Q: What chemical problem does this site on a LuxR family transcriptional regulator from Rhodobacterales pose?

A: Its helices, strands and loops mix greasy side chains with charged and polar groups, so a binder must cover the former without stranding the latter. All structures and binding effects here are model predictions, and experiments might disagree.

Q: The target is: MAGQAEIQNKLAALMALAPMGFAMALHVRFTTPTFLFQTYDRKWLDVYTKRGYVMSDPAVHWGFENRGVRTWTELAYMDTAGVFKAAAEHNLNYGLICALGNDTSPSFCACACDKREFTQEETDEIMGHLNDIHALTDNLQSLSPETAAALKEMSVLYTHPSDS

The starting 64-residue minibinder, our first baseline, is: SLIKEIVSKMTDKEKKELYKELFFIYLRYHREYYVLGDDNSEEILRKMDEIEKIREEIFRQLYE

Predicted structure:
């Protein structure tokens, strides 16, 4: 319960820092991410999903394989499917991919902004929140079953269309 | 198990490549289930469960 409220506060802080939304995958190990959150506009989520862009999204591939931070501009050379171009049609004009953890438990978060590149201060804050959430969710056995279930429900709520 | 036997015949490089490929396939199904609300939800969940089992076995053989 205490950890859940802190995670909610960190997710809210990320929503304030990334005005066009974020997508976060936590602890990508033998099971696909223990928790998956995203707050992107639903029209973009629909297009992204119907077009299967996750399979070719340079930010997701970079975040899965690397640690640190890259802008979407820096990754554009890898964007053969035009994912970033399509995102820009939905005002996701600028973005980051932030990744941390280790090879057996990586976590990463893509963040979007409409108006400009993220500043270094904003980037550091995003990384700090991702790191805090990563640490708070690092060991499923240290989470009570109630907390783990609540976090799974939160991830569904963040990603579920509002009309359902 | 059949999954354990099949995975044991793979090189570490092949295991790592499949591990990554299955992550992206799982994410595609996860998005389809949670974003689109497909009427074939049971089949999508079954496929996701199969992928998780394979990824768990790969992880065990690579890292444990």
């Amino acid at each position: 319960m205490a950890g859940q409220a802190e995670i909610q506060n960190k997710l809210a802080a990320l929503m304030a820092l990334a005005p066009m939304g974020f997508a976060m995958a936590l602890h990508v190990r033998f099971t696909t991410p223990t928790f998956l959150f995203q707050t992107y506009d639903r029209k973009w989520l629909d297009v992204y999903t119907k077009r299967g862009y996750v399979m070719s999204d340079p930010a997701v591939h970079w975040g899965f394989e690397n640690r640190g931070v890259r802008t979407w501009t820096e990754l554009a050379y890898m964007d053969t499917a035009g994912v970033f171009k399509a995102a820009a049609e939905h005002n996701l004009n600028y973005g980051l991919i932030c990744a941390l953890g280790n090879d057996t438990s990586p976590s990463f978060c893509a963040c979007a902004c409409d108006k400009r590149e993220f500043t270094q201060e904003e980037t550091d804050e995003i990384m700090g929140h991702l790191n805090d959430i990563h640490a708070l969710t690092d060991n499923l056995q240290s989470l009570s079953p109630e907390t783990a279930a609540a976090l799974k429900e939160m991830s569904v709520l963040y990603t579920h269309p509002s009309d359902s | 198990s059949l999954i354990k036997e099949i995975v044991s015949k793979m090189t570490d490089k092949e295991k790592k490549e499949l591990y990554k490929e299955l992550f992206f396939i799982y994410l595609r199904y996860h998005r389809e289930y949670y974003v689109l609300g497909d009427d074939n939800s049971e089949e999508i969940l079954r496929k996701m469960d199969e992928i998780e089992k394979i990824r768990e076995e790969i992880f065990r053989q690579l890292y444990e």

Binder Leu36 rests on the target's Thr49 and Lys50. What happens to binding with alanine in its place?

A: It likely goes down, and no reliable pose emerges. Alanine is probably too short to cover that patch.

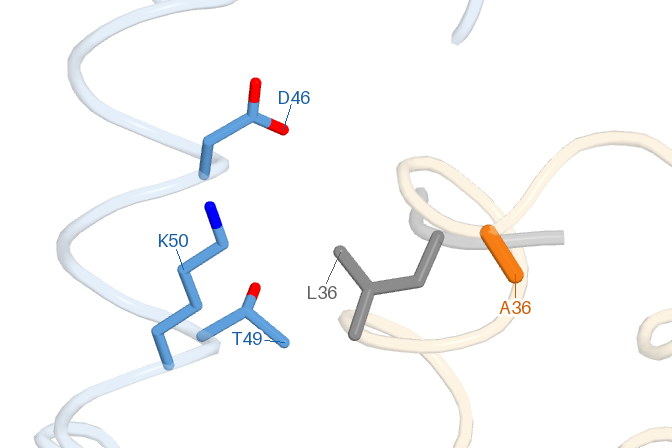
Alanine in place of Leu36 near Asp46, Thr49 and Lys50, with the old side chain gray, the new one orange and target residues blue. Only one of the repeated predictions is pictured each time, with dashes for its possible hydrogen bonds; only those that persist from model to model count as bonds in the text.

Q: Binder Tyr34 grazes the target's Val156, Thr159 and His160. With isoleucine instead, how would affinity compare?

A: Predicted affinity is lower. Isoleucine lies against Thr159 and His160, with a backbone hydrogen bond to the latter, but binder Leu36 loses its contacts, which may outweigh the gain.

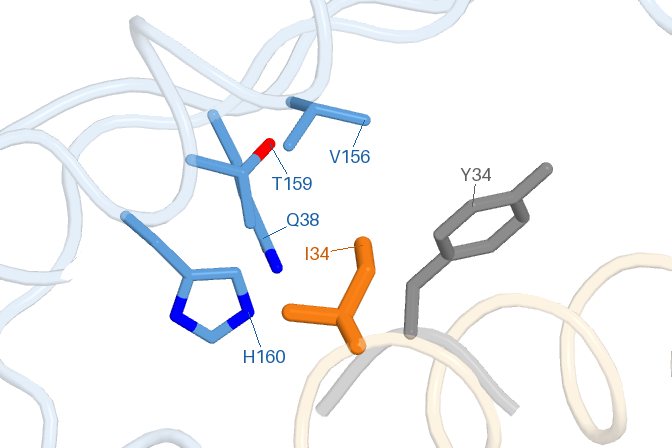
Isoleucine in place of Tyr34, near target Val156, Thr159 and His160.

Q: Would glutamine in place of binder Arg28, which lies on the target's Val54 and Met55, help or hurt?

A: It is predicted to help, and this design becomes the baseline. Glutamine keeps Val54 and hydrogen-bonds to the target's Thr49 backbone. A shorter, neutral side chain seems to suit this greasy edge.

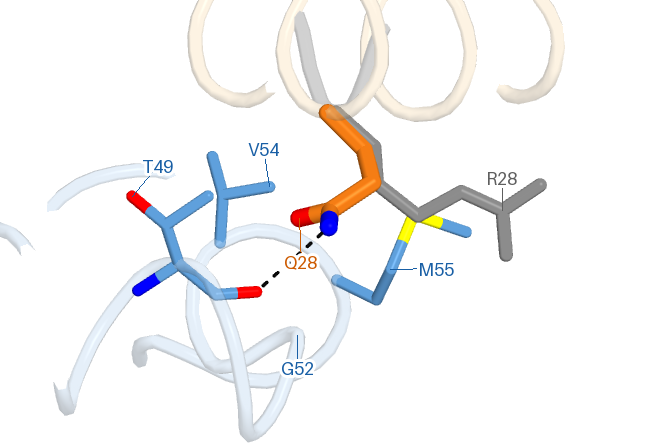
Glutamine in place of Arg28, near target Thr49, Val54 and Met55.

Q: Next come glutamine in place of Phe24, phenylalanine in place of Val35 and glycine in place of Glu56. On the target, Phe24 covers Val54, Met55, Val60, His61 and Phe64; Val35 meets Arg42 and Leu45; Glu56 touches Phe30. Stronger, weaker or unchanged?

A: Much weaker in the prediction, with no dependable pose. Lost greasy contact, crowding and a loosened helix could all contribute.

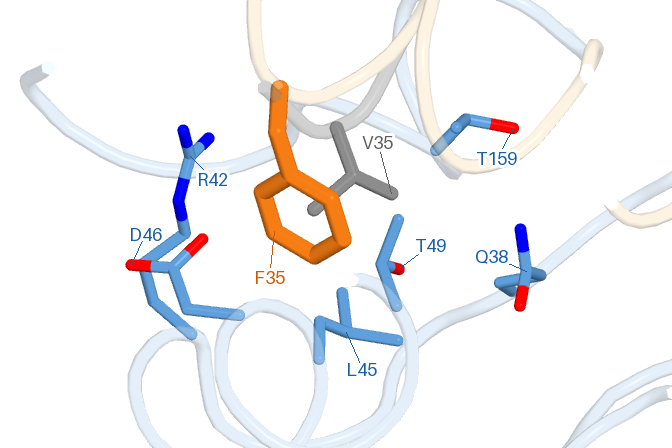
Phenylalanine in place of Val35, overlaid on the earlier pose near target Arg42, Leu45 and Thr49.

Q: Binder Val35 touches target Leu45 and bonds through its backbone to target Arg42. What happens with tyrosine there?

A: Binding likely drops. Tyrosine keeps Leu45 and reaches the target's Thr159 and His160, but binder Tyr19, Phe24 and Tyr34 each lose a contact. A large ring may shift the helix.

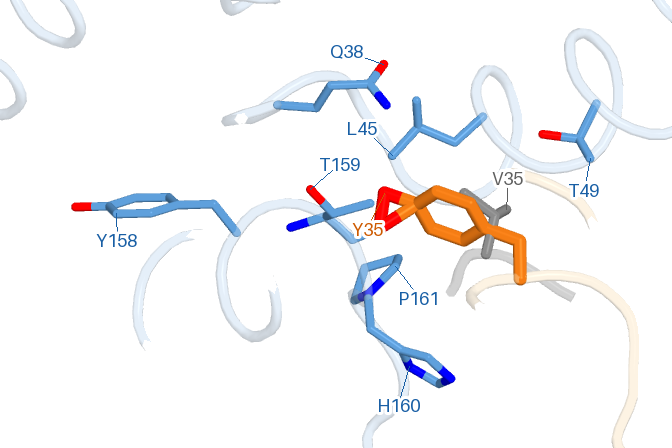
Tyrosine in place of Val35, near target Leu45, Thr159 and His160.

Q: Imagine only glutamine in place of Phe24, the binder's ring on the target patch from Val54 to Phe64. How does affinity compare?

A: It is expected to be lower. Glutamine holds only Met55, touching it and hydrogen-bonding to its backbone. The patch apparently prefers a nonpolar partner.

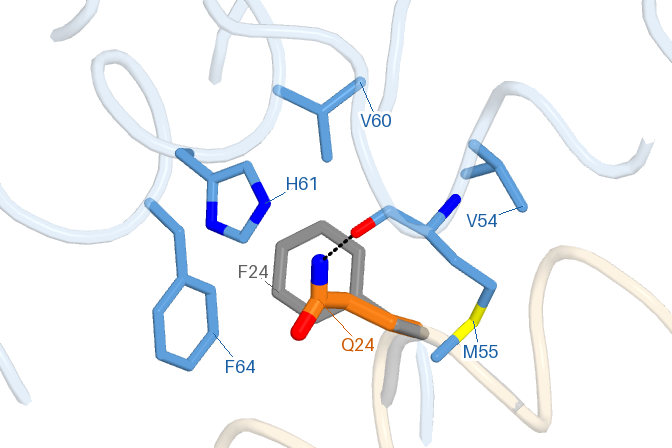
Glutamine in place of Phe24, near target Val54, Met55 and Phe64.

Q: Binder Glu32 only brushes target Thr49. Would valine there help or hurt?

A: Neither, by the prediction, so the baseline stays. Valine is just as peripheral, which probably explains it.

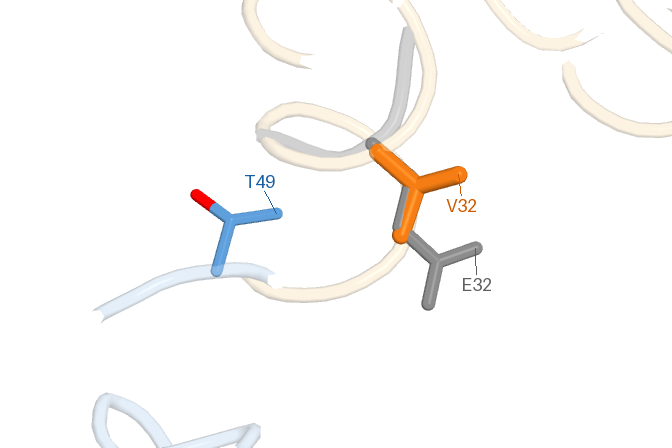
Valine in place of Glu32, near target Thr49.

Q: Take tyrosine in place of Lys20, asparagine in place of Phe24 and tyrosine in place of Arg31. On the target, Lys20 touches Phe64 and pairs with Glu65; Phe24 covers the Met55 patch; Arg31 bonds to Gln38 and touches Tyr48 and Thr49. Stronger, weaker or unchanged?

A: Far weaker, as modelled, and without a credible pose. The edits remove a salt bridge, a greasy ring and a hydrogen-bonding arginine, so none can be singled out.

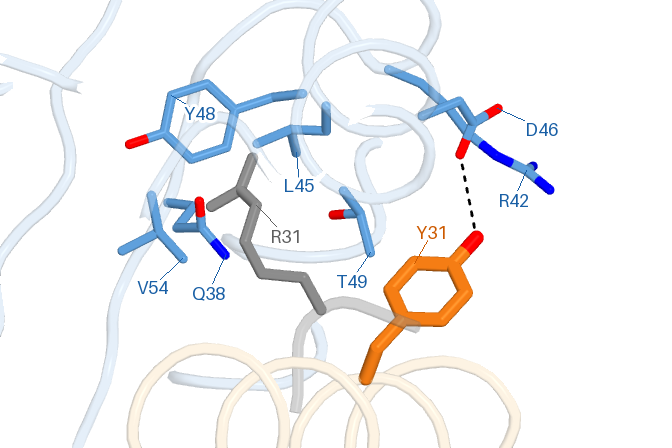
Tyrosine in place of Arg31, near target Gln38, Tyr48 and Thr49.

Q: What happens with isoleucine in place of Phe24, aspartate in place of Arg31 and serine in place of Glu52? The first two have the contacts just described, and Glu52 skims target Phe30.

A: Binding likely rises, and all three enter the baseline. On the target, Ile24 covers Val54 and Met55, Asp31 keeps Gln38 and Thr49, and Ser52 skims the Phe30 loop. Isoleucine stays greasy, and aspartate may suit the nearby target Arg42, but the credit cannot be divided.

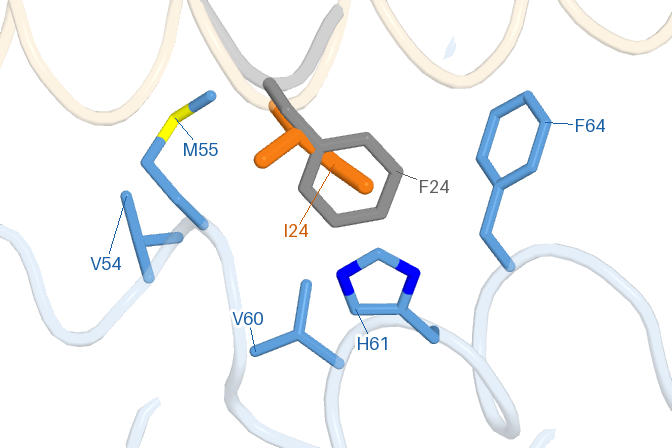
Isoleucine in place of Phe24, near target Val54, Met55 and Phe64.

Q: Binder Arg55 touches target Phe30 and hydrogen-bonds to the backbone there and at Arg29. How would affinity compare with alanine instead?

A: Computed affinity is comparable, and the baseline holds. Alanine gives up those bonds but nestles against the target's Phe30 and Thr31, perhaps compensating.

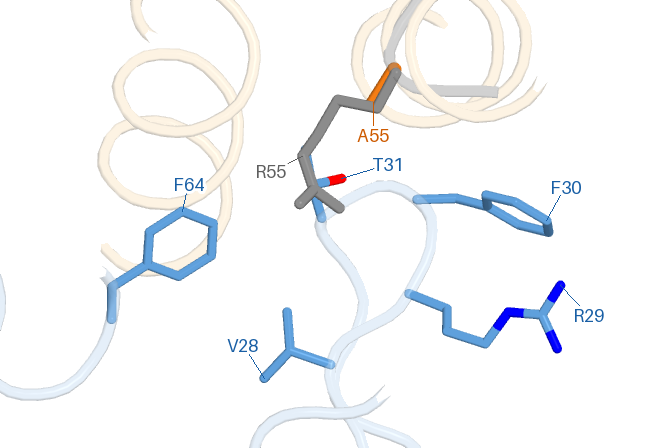
Alanine in place of Arg55, near target Arg29, Phe30 and Thr31.

Q: Binder Tyr19 touches target Phe64 and bonds to the target's Phe30 backbone. Would aspartate there help or hurt?

A: It should help, by the prediction, and it joins the baseline. Aspartate keeps the backbone bond, touches Phe30 and forms a salt bridge with target Arg29. That charge pairing plausibly drives the gain.

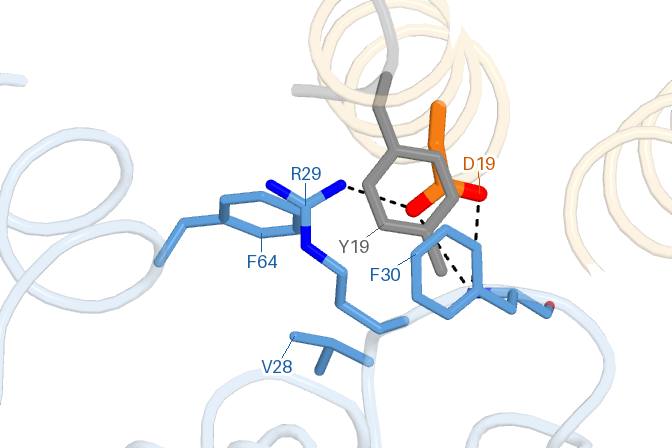
Aspartate in place of Tyr19, near target Arg29, Phe30 and Phe64.

Q: Binder Arg55 now bonds to the target's Val28 backbone and touches Phe30. Is methionine there stronger, weaker or unchanged?

A: Weaker, as predicted. Methionine scarcely reaches Val28, and binder Asp19 loses its hold on Phe30. Since alanine is tolerated on the earlier baseline, a disturbed loop may matter more than the missing arginine.

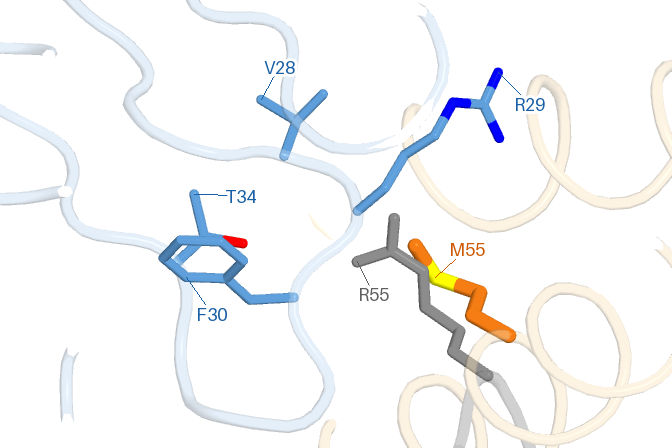
Methionine in place of Arg55, near target Val28, Arg29 and Phe30.

Q: What happens with valine in place of Ile24, proline in place of Leu27 and valine in place of Glu56? On the target, Ile24 touches Val54 and Met55, Leu27 touches Leu36 and Val54, and Glu56 now has no steady partner.

A: Binding likely falls sharply, with no trustworthy pose. A mid-helix proline is a natural suspect, though it is not tested alone.

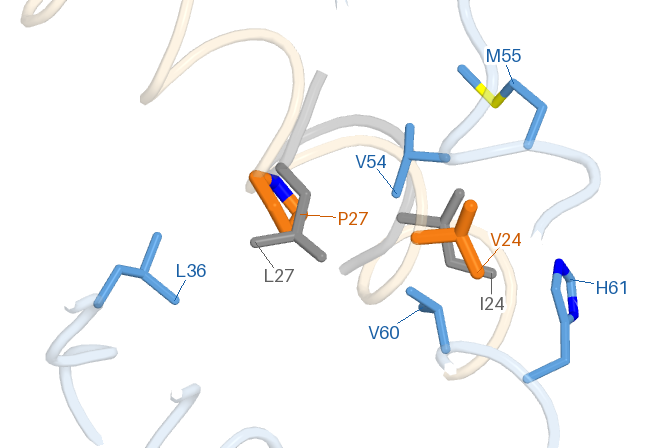
Valine in place of Ile24 and proline in place of Leu27, overlaid on the earlier pose near target Leu36, Val54 and Met55.

Q: Binder Asp19 engages the target's Arg29 and Phe30. How would affinity compare with asparagine there?

A: Modelled affinity is lower. Asparagine has nearly the same shape but no charge, and it only grazes those residues and Phe64. That points to the salt bridge as important.

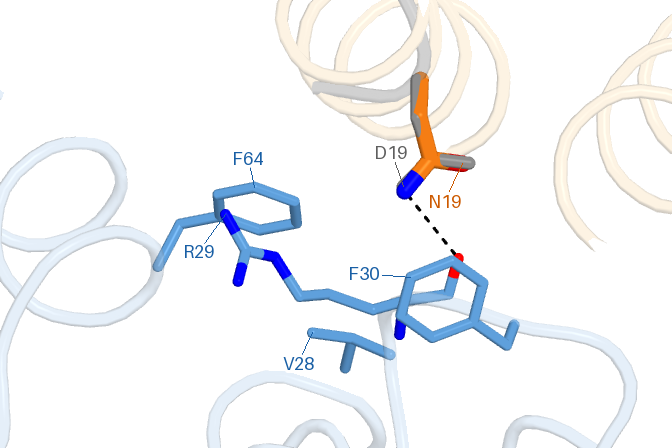
Asparagine in place of Asp19, near target Arg29, Phe30 and Phe64.

Q: Consider glutamate in place of Phe23, threonine in place of Tyr34 and lysine in place of Glu56. On the target, Phe23 sits among Val28, Phe64 and Phe108; Tyr34 meets Val156 and His160; Glu56 has no lasting contact. Help or hurt?

A: They are predicted to hurt badly, leaving the pose unresolved. Burying a charge in that greasy pocket would be costly, but the other edits may contribute.

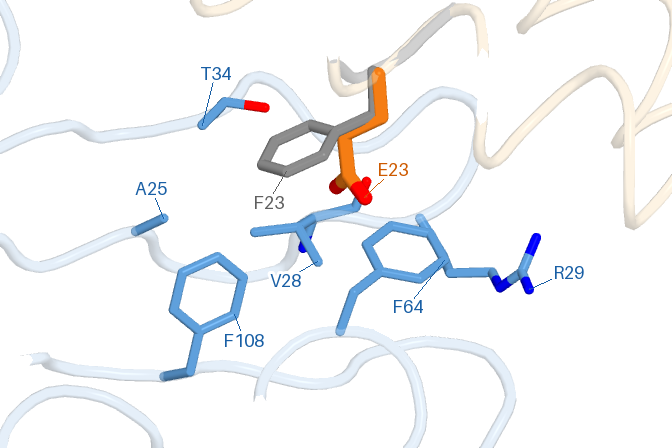
Glutamate in place of Phe23, near target Val28, Phe64 and Phe108.

Q: Binder Lys16 bonds through its backbone to target Arg29. Is tryptophan there stronger, weaker or unchanged?

A: Essentially unchanged in the prediction, so lysine stays. Tryptophan keeps the bond and spreads over the target's Arg29, Phe30, Asp103 and Thr104. These contacts do not explain the lack of gain.

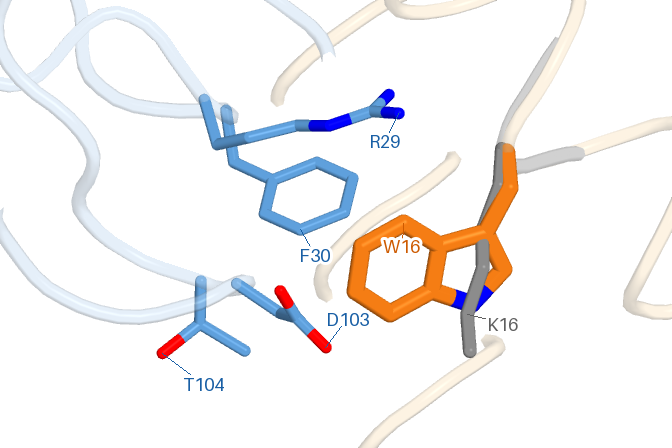
Tryptophan in place of Lys16, near target Arg29, Phe30, Asp103 and Thr104.

Q: Which design is best overall?

A: The one carrying Asp19, Ile24, Gln28, Asp31 and Ser52. It has a confidently modelled interface and is predicted to bind far better than the start.

Its sequence is: SLIKEIVSKMTDKEKKELDKELFIIYLQYHDEYYVLGDDNSEEILRKMDEISKIREEIFRQLYE

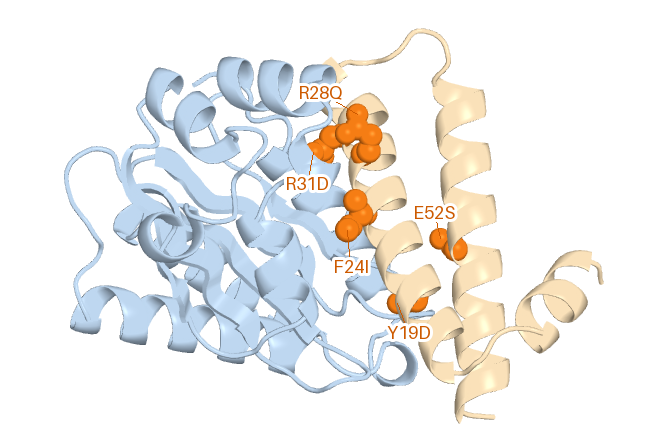
The final complex, with the target pale blue, the binder pale orange and the changed side chains as orange spheres.

Q: What does this target want from a binder?

A: The predictions favor a helix with nonpolar side chains at binder positions 23, 24, 27 and 36. Phe23 fills the pocket by target Phe64 and Phe108, Ile24 and Leu27 cover target Val54, and Leu36 rests on target Thr49 and Lys50. A second helix covers target Phe30.

Around these, they favor a negative charge at 19 for target Arg29 and glutamine at 28 for the target's Thr49 backbone. The best design also pairs Lys20 with target Glu65 and Asp31 with target Gln38, though neither is tested alone.

They disfavor a polar amide at 19 or 24, isoleucine at 34, a bulky ring at 35, alanine at 36 and methionine at 55. Less certainly, they warn against a charge at 23 or proline at 27.